Q: The target is Enterocin A Immunity, with this sequence: MGIQNEICTDLLDELNIVKDSDETIMTLKVKNAINEIINRRSYPSHFTNDDIERDLKKLYSNIHDLALYDYNQIGAEGQTSHSSNGTSRTWKDREDCLKGVFAWAGF

The starting minibinder is: SEALKEAEKFLRNSKRLFAWYRRMVRSAKDDPDRKKHAKAMIENAKKRQVAIFREKFEKKLSKKKVDSMVKQLEKSFDEILEEVEQ

Folding the sequences together gives this model.
């Protein structure tokens, strides 16, 4: 009953998803969101999987919103226009999902 | 009926989704690139949710009832899409 299963179940319910193909896609987006957050957190090497999962539960909203964003972006990536000052602007919505996710600062 | 209760639950579950999209629209205010991207995401979600609803309930409810509830769902998405243009 890890945080990955909890968030995936919640997102499937919110989106009314019942198809196996969309369920598989959502599971992948949740897994990728968790991995990206773990990378940003840079947990100490002595952290166990339980230590990491305990912290990830505190970051539920970040994981939830990031996975939802990436799921909803499917089919919309190719519609994004570019400008010289705007190449990072579509990522601002995505970066909002990651606010408050800083590298681990303690032991 | 049980099918009608499930269809009504589908519409209630969608309220959290609409709240999330409204947050995205408001954060995109005054940024044309973010507005364009938000519009594309919301239009794609509209198509997806309508398709899921029809597939799930088309054989369980009358055509008139399904069409009526689909129009409700579409109207909710369309109201959010109109907010993007503000």
């Amino acid at each position: 009953m890890g945080i990955q299963n909890e968030i995936c179940t919640d997102l499937l319910d919110e989106l009314n998803i019942v198809k196996d193909s969309d369920e598989t896609i959502m599971t992948l987006k949740v897994k990728n969101a968790i991995n990206e957050i773990i990378n940003r957190r840079s947990y100490p090497s002595h952290f166990t999987n339980d230590d990491i999962e305990r912290d990830l539960k505190k970051l539920y909203s970040n994981i939830h919103d990031l996975a939802l964003y990436d799921y909803n972006q499917i089919g919309a990536e190719g519609q994004t226009s570019h400008s010289s000052n705007g190449t990072s602007r579509t990522w601002k919505d995505r970066e909002d999902c990651l606010k408050g996710v800083f590298a681990w600062a303690g032991f | 009926s049980e099918a009608l209760k499930e269809a009504e639950k589908f519409l209630r579950n969608s309220k959290r989704l609409f709240a999330w999209y409204r947050r995205m629209v408001r954060s995109a205010k005054d940024d044309p690139d973010r507005k364009k991207h938000a519009k594309a995401m919301i239009e794609n979600a509209k198509k997806r949710q309508v398709a899921i609803f029809r597939e799930k309930f088309e054989k369980k409810l009358s055509k008139k009832k399904v069409d009526s509830m689909v129009k409700q769902l579409e109207k909710s998405f369309d109201e959010i899409l109109e907010e993007v243009e503000q």

A: All structures and binding effects discussed here are predicted by computation, and none has been measured.

Q: What does R23E+R48A+I52L do to the binder in the first trial?

A: Predicted affinity is lower, so the starting design remains the parent sequence. In binder helix 2, Arg48 rests against target Tyr71 and Ile52 grazes target Leu15 and Asn16, while Arg23 in helix 1 just reaches target Asp65. Alanine may leave Tyr71 uncovered and glutamate may repel Asp65, but the variant cannot be placed reliably on the target.

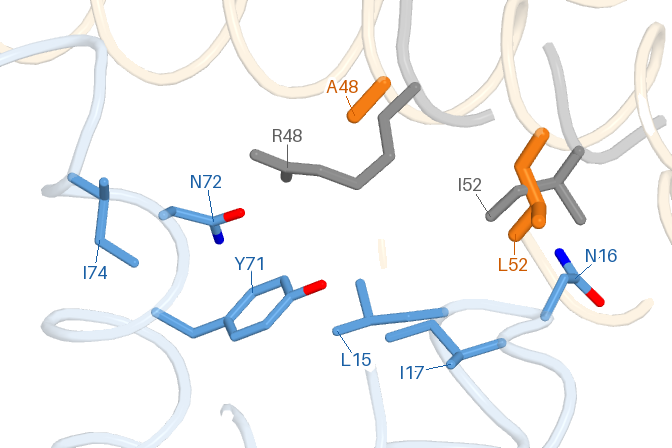
Binder replacements I52L and R48A are shown near target Leu15, Asn16 and Tyr71, with old side chains gray, new ones orange and target residues blue. Each close-up shows one of several predicted models, with close polar atoms joined by dashes; the text counts only contacts that most of the models share.

Q: How does R23H+M41Y fare?

A: It is expected to be a weaker binder. Met41 in binder helix 2 nestles against target Tyr69, Asn72 and Gln73, where a rigid ring might fit less easily than flexible methionine. The new binding arrangement is uncertain, and His23 could share responsibility.

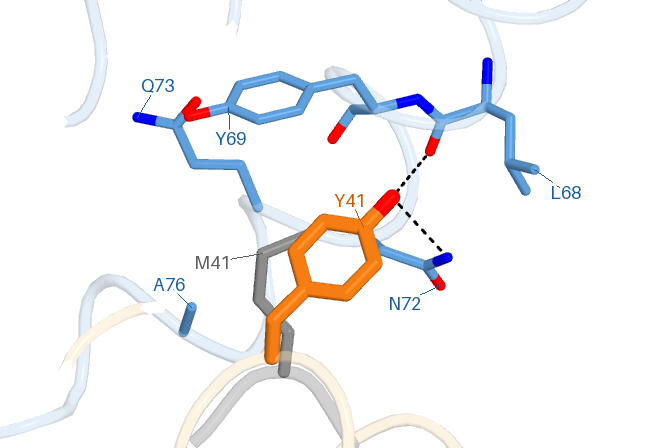
Binder replacement M41Y is shown with target Tyr69, Asn72 and Gln73.

Q: And M24L+D33E+Q49E?

A: Predicted affinity is about unchanged, and the parent sequence stays. In helix 2, binder Gln49 hydrogen-bonds to the backbone of target Leu15, whereas Glu49 bonds to target Asn16. Binder Leu24 and Glu33 only graze the target. Binder Phe10 loses its backbone hydrogen bond to target Asn16, and binder Glu55 its salt bridge to target Lys19, with little apparent net cost.

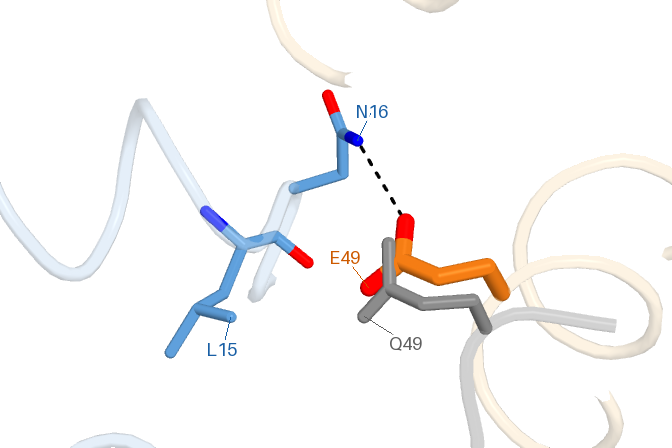
Binder replacement Q49E is shown with target Leu15 and Asn16.

Q: What about R16A+S27T, both in helix 1?

A: The pair is computed to be roughly neutral and is not kept. Binder Arg16 forms a salt bridge with target Glu14, and alanine retains only the packing, suggesting that this charge pair is dispensable. Binder Thr27, like the serine, lightly brushes target Asp96.

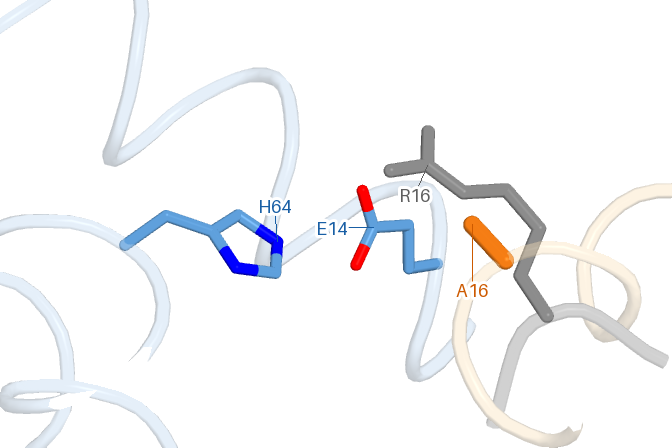
Binder replacement R16A is shown with target Glu14 and His64.

Q: What happens with F10M+M41E?

A: Predicted affinity falls. Phe10, in binder helix 1, lies against target Asn16, and binder Met41 against target Tyr69, Asn72 and Gln73. Burying a charge in methionine's place could be costly, though there is no dependable model of the new contacts.

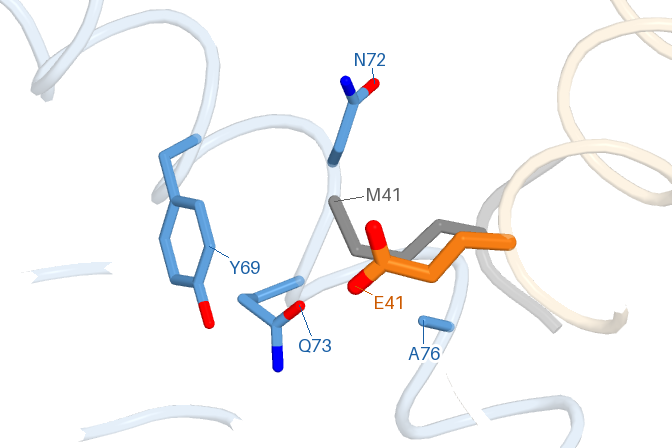
Binder replacement M41E is shown with target Tyr69, Asn72 and Gln73.

Q: How does L17F+R48Q+I52V compare with the parent sequence?

A: It is computed to be unfavorable. Leu17 in binder helix 1 makes a hydrophobic contact with target Leu15, which phenylalanine might crowd. The shorter binder Gln48 and Val52 might also fall short of target Tyr71 and Leu15, but the variant's placement is unresolved.

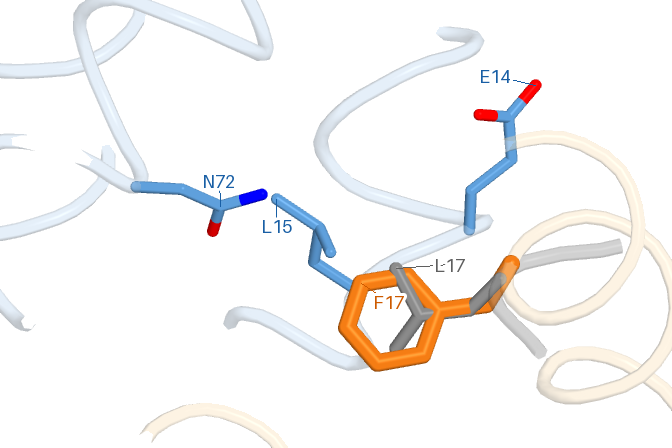
Binder replacement L17F is shown with target Glu14, Leu15 and Asn72.

Q: And the trial with F10Y+R16H+R48N?

A: This variant is expected to bind more weakly. The three original side chains meet target Asn16, Glu14 and Tyr71, respectively, and their successors' contacts are unknown. Since an earlier variant tolerates losing binder Arg16, the broken salt bridge alone seems an unlikely explanation.

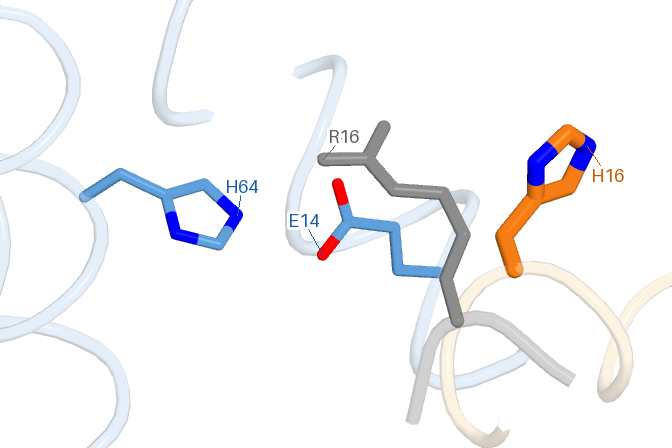
Binder replacement R16H is shown with target Glu14 and His64.

Q: What comes of R23K+M41A+N44D?

A: Predicted affinity is lower, with no clear binding geometry. Alanine probably cannot fill the space binder Met41 occupies beside target Tyr69. A helical turn away, binder Asn44 skims target Ile74 and Gly75, neither of which offers aspartate a countercharge.

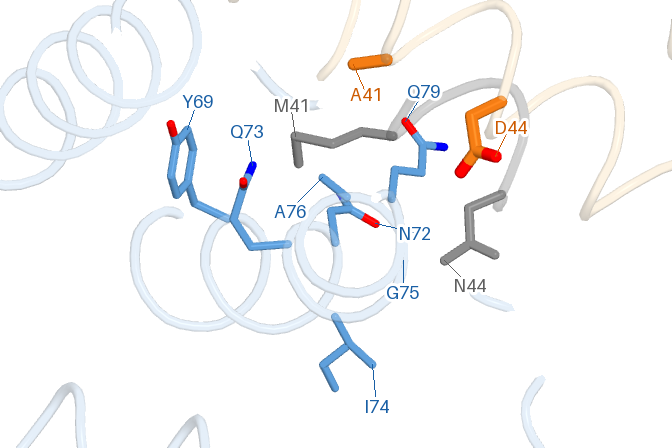
Binder replacements N44D and M41A are shown with target Tyr69, Gln73, Ile74 and Gly75.

Q: What does F10W+W20K+E55D do?

A: It is expected to be a much weaker binder. Trp20 in binder helix 1 lays its broad ring on target Leu68 and Tyr69, a surface that slender, charged lysine would plausibly cover poorly. Shortening binder Glu55 and enlarging binder Phe10 may also disturb contacts with target Lys19 and Asn16. No trustworthy complex emerges to test these ideas.

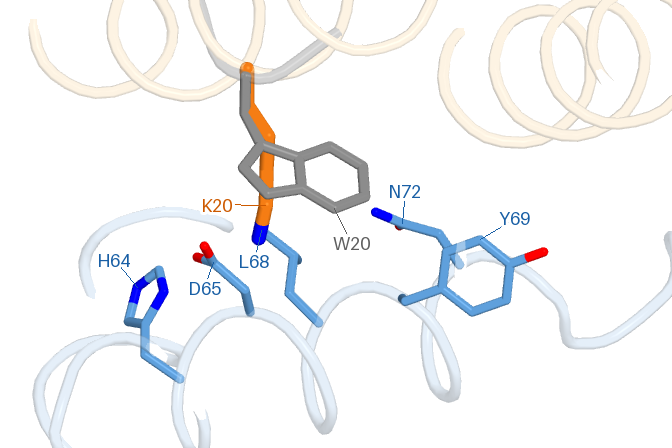
Binder replacement W20K is shown near target Asp65, Leu68 and Tyr69, with the variant laid onto the parent's pose.

Q: What about F10P+R48Y+K56I?

A: The combination is computed to be unfavorable, and its contacts are uncertain. Proline lacks a backbone amide hydrogen and could distort binder helix 1 beside target Asn16. In helix 2, the binder also gives up Arg48, which leans on target Tyr71, and Lys56, which just reaches target Val18.

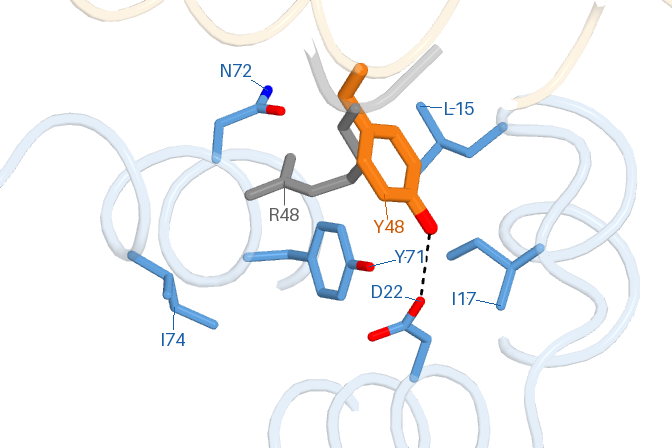
Binder replacement R48Y is shown with target Leu15, Tyr71 and Asn72.

Q: And D31L+M41N+R48K?

A: Predicted affinity drops. Asp31, in a binder loop, forms a salt bridge with target Arg89 that leucine cannot make. The other replacements may thin the packing around target Tyr69 and Tyr71, although the variant has no reliable bound position.

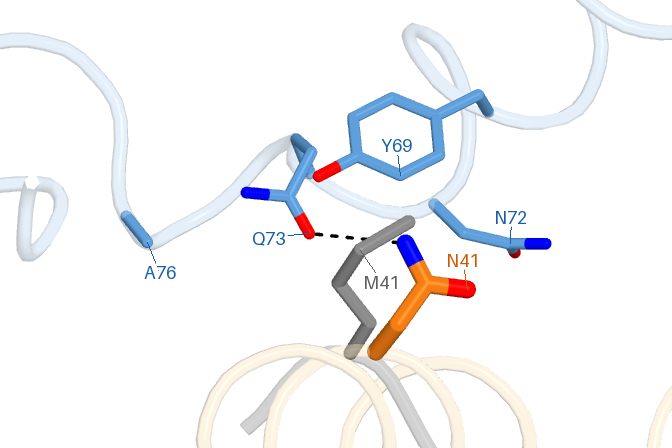
Binder replacement M41N is shown with target Tyr69, Asn72 and Gln73.

Q: How does Y21F+S27K fare?

A: It is expected to be a much stronger binder and becomes the parent sequence. In helix 1, binder Phe21 keeps tyrosine's packing against target Asn72 but loses the hydrogen bond, and binder Met24 now settles against target Tyr69. Binder Lys27 only grazes target Asp96, and the salt bridge to target Lys19 disappears. Closer packing or a positive charge near an acidic patch might help, but the contacts do not explain so large a gain.

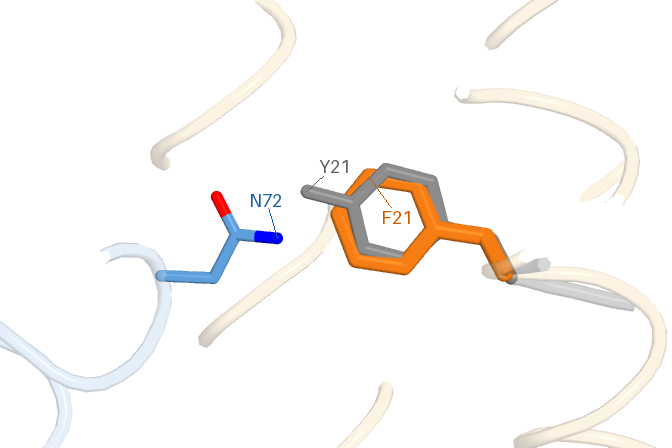
Binder replacement Y21F is shown with target Asn72.

Q: From that parent, what does D33A+V84A do?

A: Predicted affinity hardly moves, so neither is kept. Asp33 in binder helix 2 sits against target Ser83 and Arg89, while alanine merely brushes target Thr90, suggesting those contacts contribute little. Binder position 84, in helix 3, makes no lasting target contact either way.

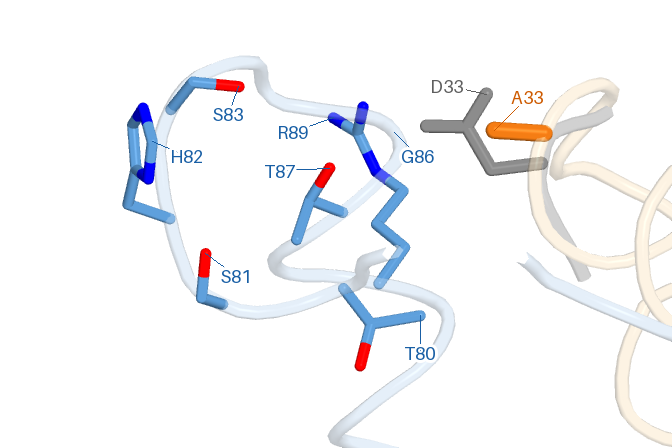
Binder replacement D33A is shown with target Ser83 and Arg89.

Q: What about N13R+M41Q?

A: Predicted affinity is far lower. Asn13 in binder helix 1 hydrogen-bonds to target Asn16 and the backbone of target Asp13, whereas arginine only rests against Asn16. Binder Gln41 trades methionine's packing on target Tyr69 for hydrogen bonds to that residue's backbone and to target Gln73. The new bonds may not repay what is lost, though neither replacement is tested alone.

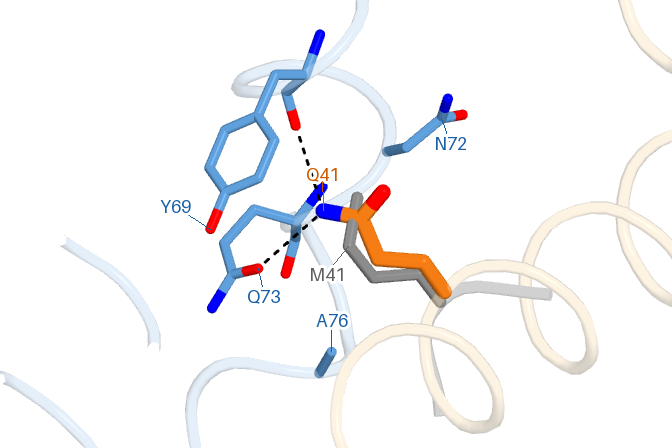
Binder replacement M41Q is shown with target Tyr69, Asn72 and Gln73.

Q: And K27R+P32E+D33A?

A: This trial is computed to be about neutral, leaving the parent sequence in place. Binder Arg27 gains a salt bridge with target Asp96, while binder Glu32 stays clear of the target and Ala33 still meets target Arg89. Binder His37 loses its hydrogen bond to target Tyr69, which may offset the new charge pair.

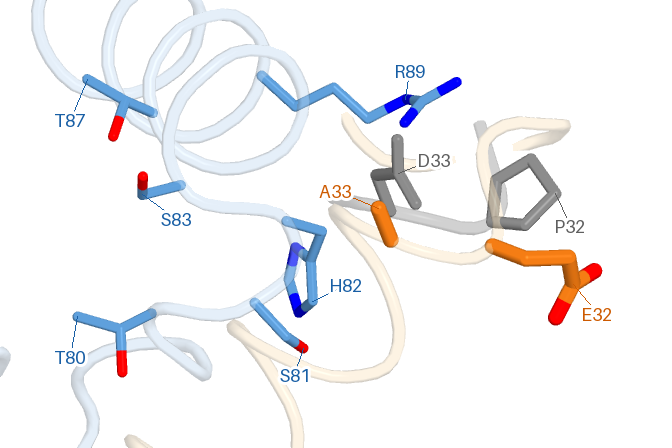
Binder replacements D33A and P32E are shown with target Ser83 and Arg89.

Q: What happens with R34Y+Q49I?

A: It is computed to be strongly unfavorable. In binder helix 2, Arg34 forms salt bridges with target Asp93 and Asp96, and Gln49 hydrogen-bonds to the backbone of target Leu15. Tyrosine lacks the charge and isoleucine the amide, so two anchors may go at once, though the resulting complex is too uncertain to tell.

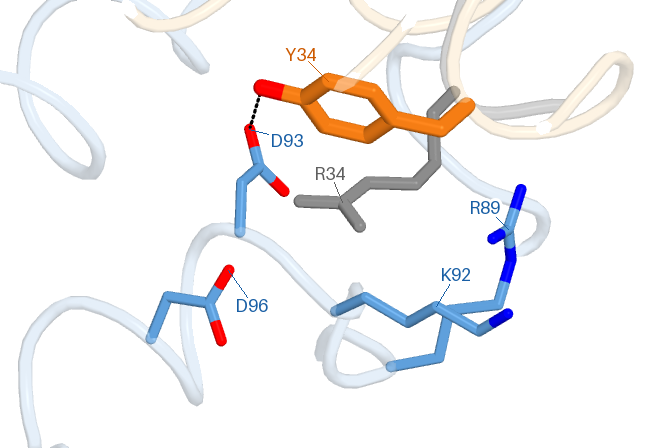
Binder replacement R34Y is shown with target Arg89, Lys92, Asp93 and Asp96.

Q: How does K9L+N13T compare?

A: It is expected to bind about as well as the parent sequence, which is retained. In helix 1, binder Leu9 loses lysine's faint contact with target Asn16. Binder Thr13 keeps a hydrogen bond to Asn16 but none to target Asp13, so a small polar side chain may be enough here.

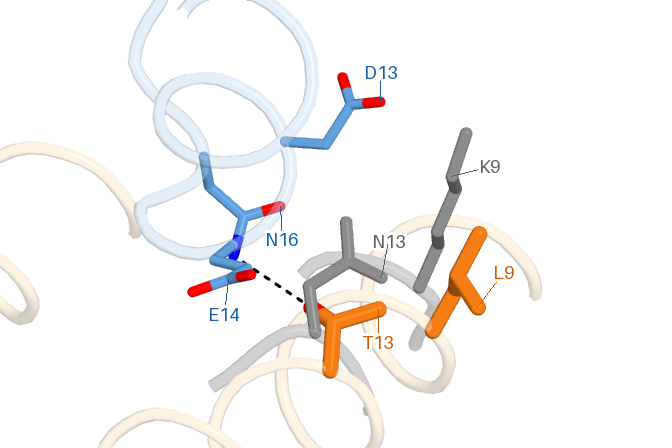
Binder replacements N13T and K9L are shown with target Asp13, Glu14 and Asn16.

Q: What does D33A+K36A do?

A: Predicted affinity is essentially level, and the pair is not carried forward. In helix 2, binder Ala33 still touches target Arg89, while binder Ala36 loses lysine's packing on target Gln79. That contact may be expendable, or balanced by binder Leu17 newly meeting target Leu68.

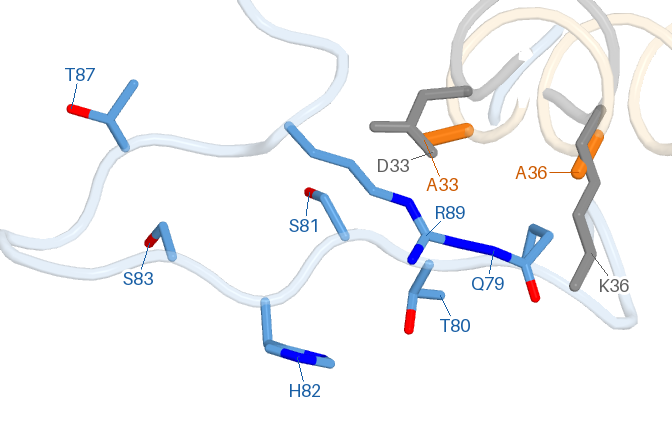
Binder replacements D33A and K36A are shown with target Gln79, Ser83 and Arg89.

Q: And M24L+D33A+A38H?

A: Predicted affinity is higher, making this the parent sequence. Where Ala38 in binder helix 2 has no stable contact, histidine packs against target Asp93 and hydrogen-bonds to it. Binder position 24 shifts from target Tyr69 to Asp93, and binder Ala33 only skims target Arg89 and Thr90. Because M24L and D33A also occur in neutral variants, His38 is a plausible contributor, but no trial isolates it.

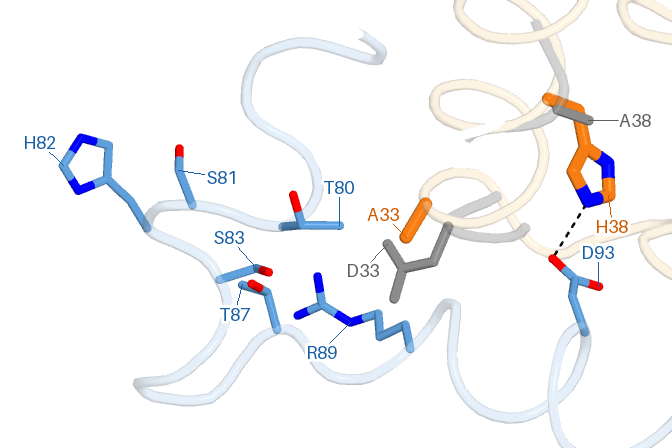
Binder replacements D33A and A38H are shown with target Ser83, Arg89 and Asp93.

Q: Which design is best overall?

A: The one carrying Y21F+M24L+S27K+D33A+A38H, which has a confidently modelled interface and is expected to be a much stronger binder than the start. Its sequence is: SEALKEAEKFLRNSKRLFAWFRRLVRKAKDDPARKKHHKAMIENAKKRQVAIFREKFEKKLSKKKVDSMVKQLEKSFDEILEEVEQ

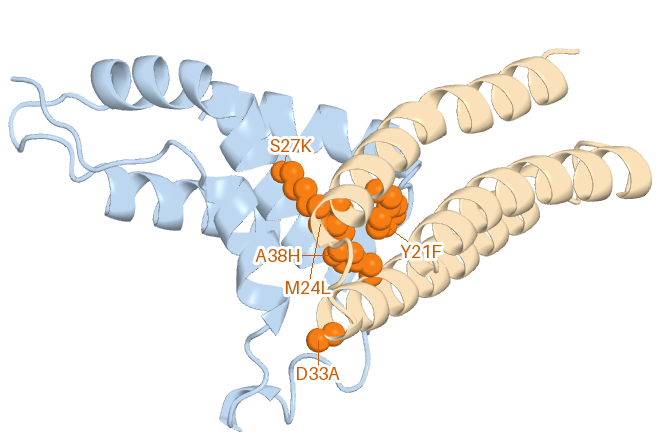
The whole final complex shows the target in pale blue and the binder in pale orange, with side chains that differ from the start as orange spheres.

Q: What does this target want from a binder?

A: The predictions favor nonpolar packing on target Leu15, Leu68, Tyr69 and Asn72, supplied by binder Leu17, aromatic Trp20 and Phe21, and flexible Met41. On one side, they favor polar binder residues at 13 and 49, hydrogen-bonding around target Asn16, with binder Phe10 alongside. On the other, target Asp93 is met by the binder's positive Arg34, hydrogen-bonding His38 and nonpolar Leu24, and lysine or arginine suits binder position 27. Binder positions 16, 33 and 36 appear to tolerate alanine.

Every variant replacing binder Phe10, Met41 or Arg48, which hydrogen-bonds to target Asn72 in the final design, has lower predicted affinity. The largest predicted losses come with F10W+W20K+E55D, N13R+M41Q and R34Y+Q49I. Since replacements always come in groups, individual roles remain inferences, but the predictions argue against making the central packing residues polar or charged, or stripping away the polar contacts on either side.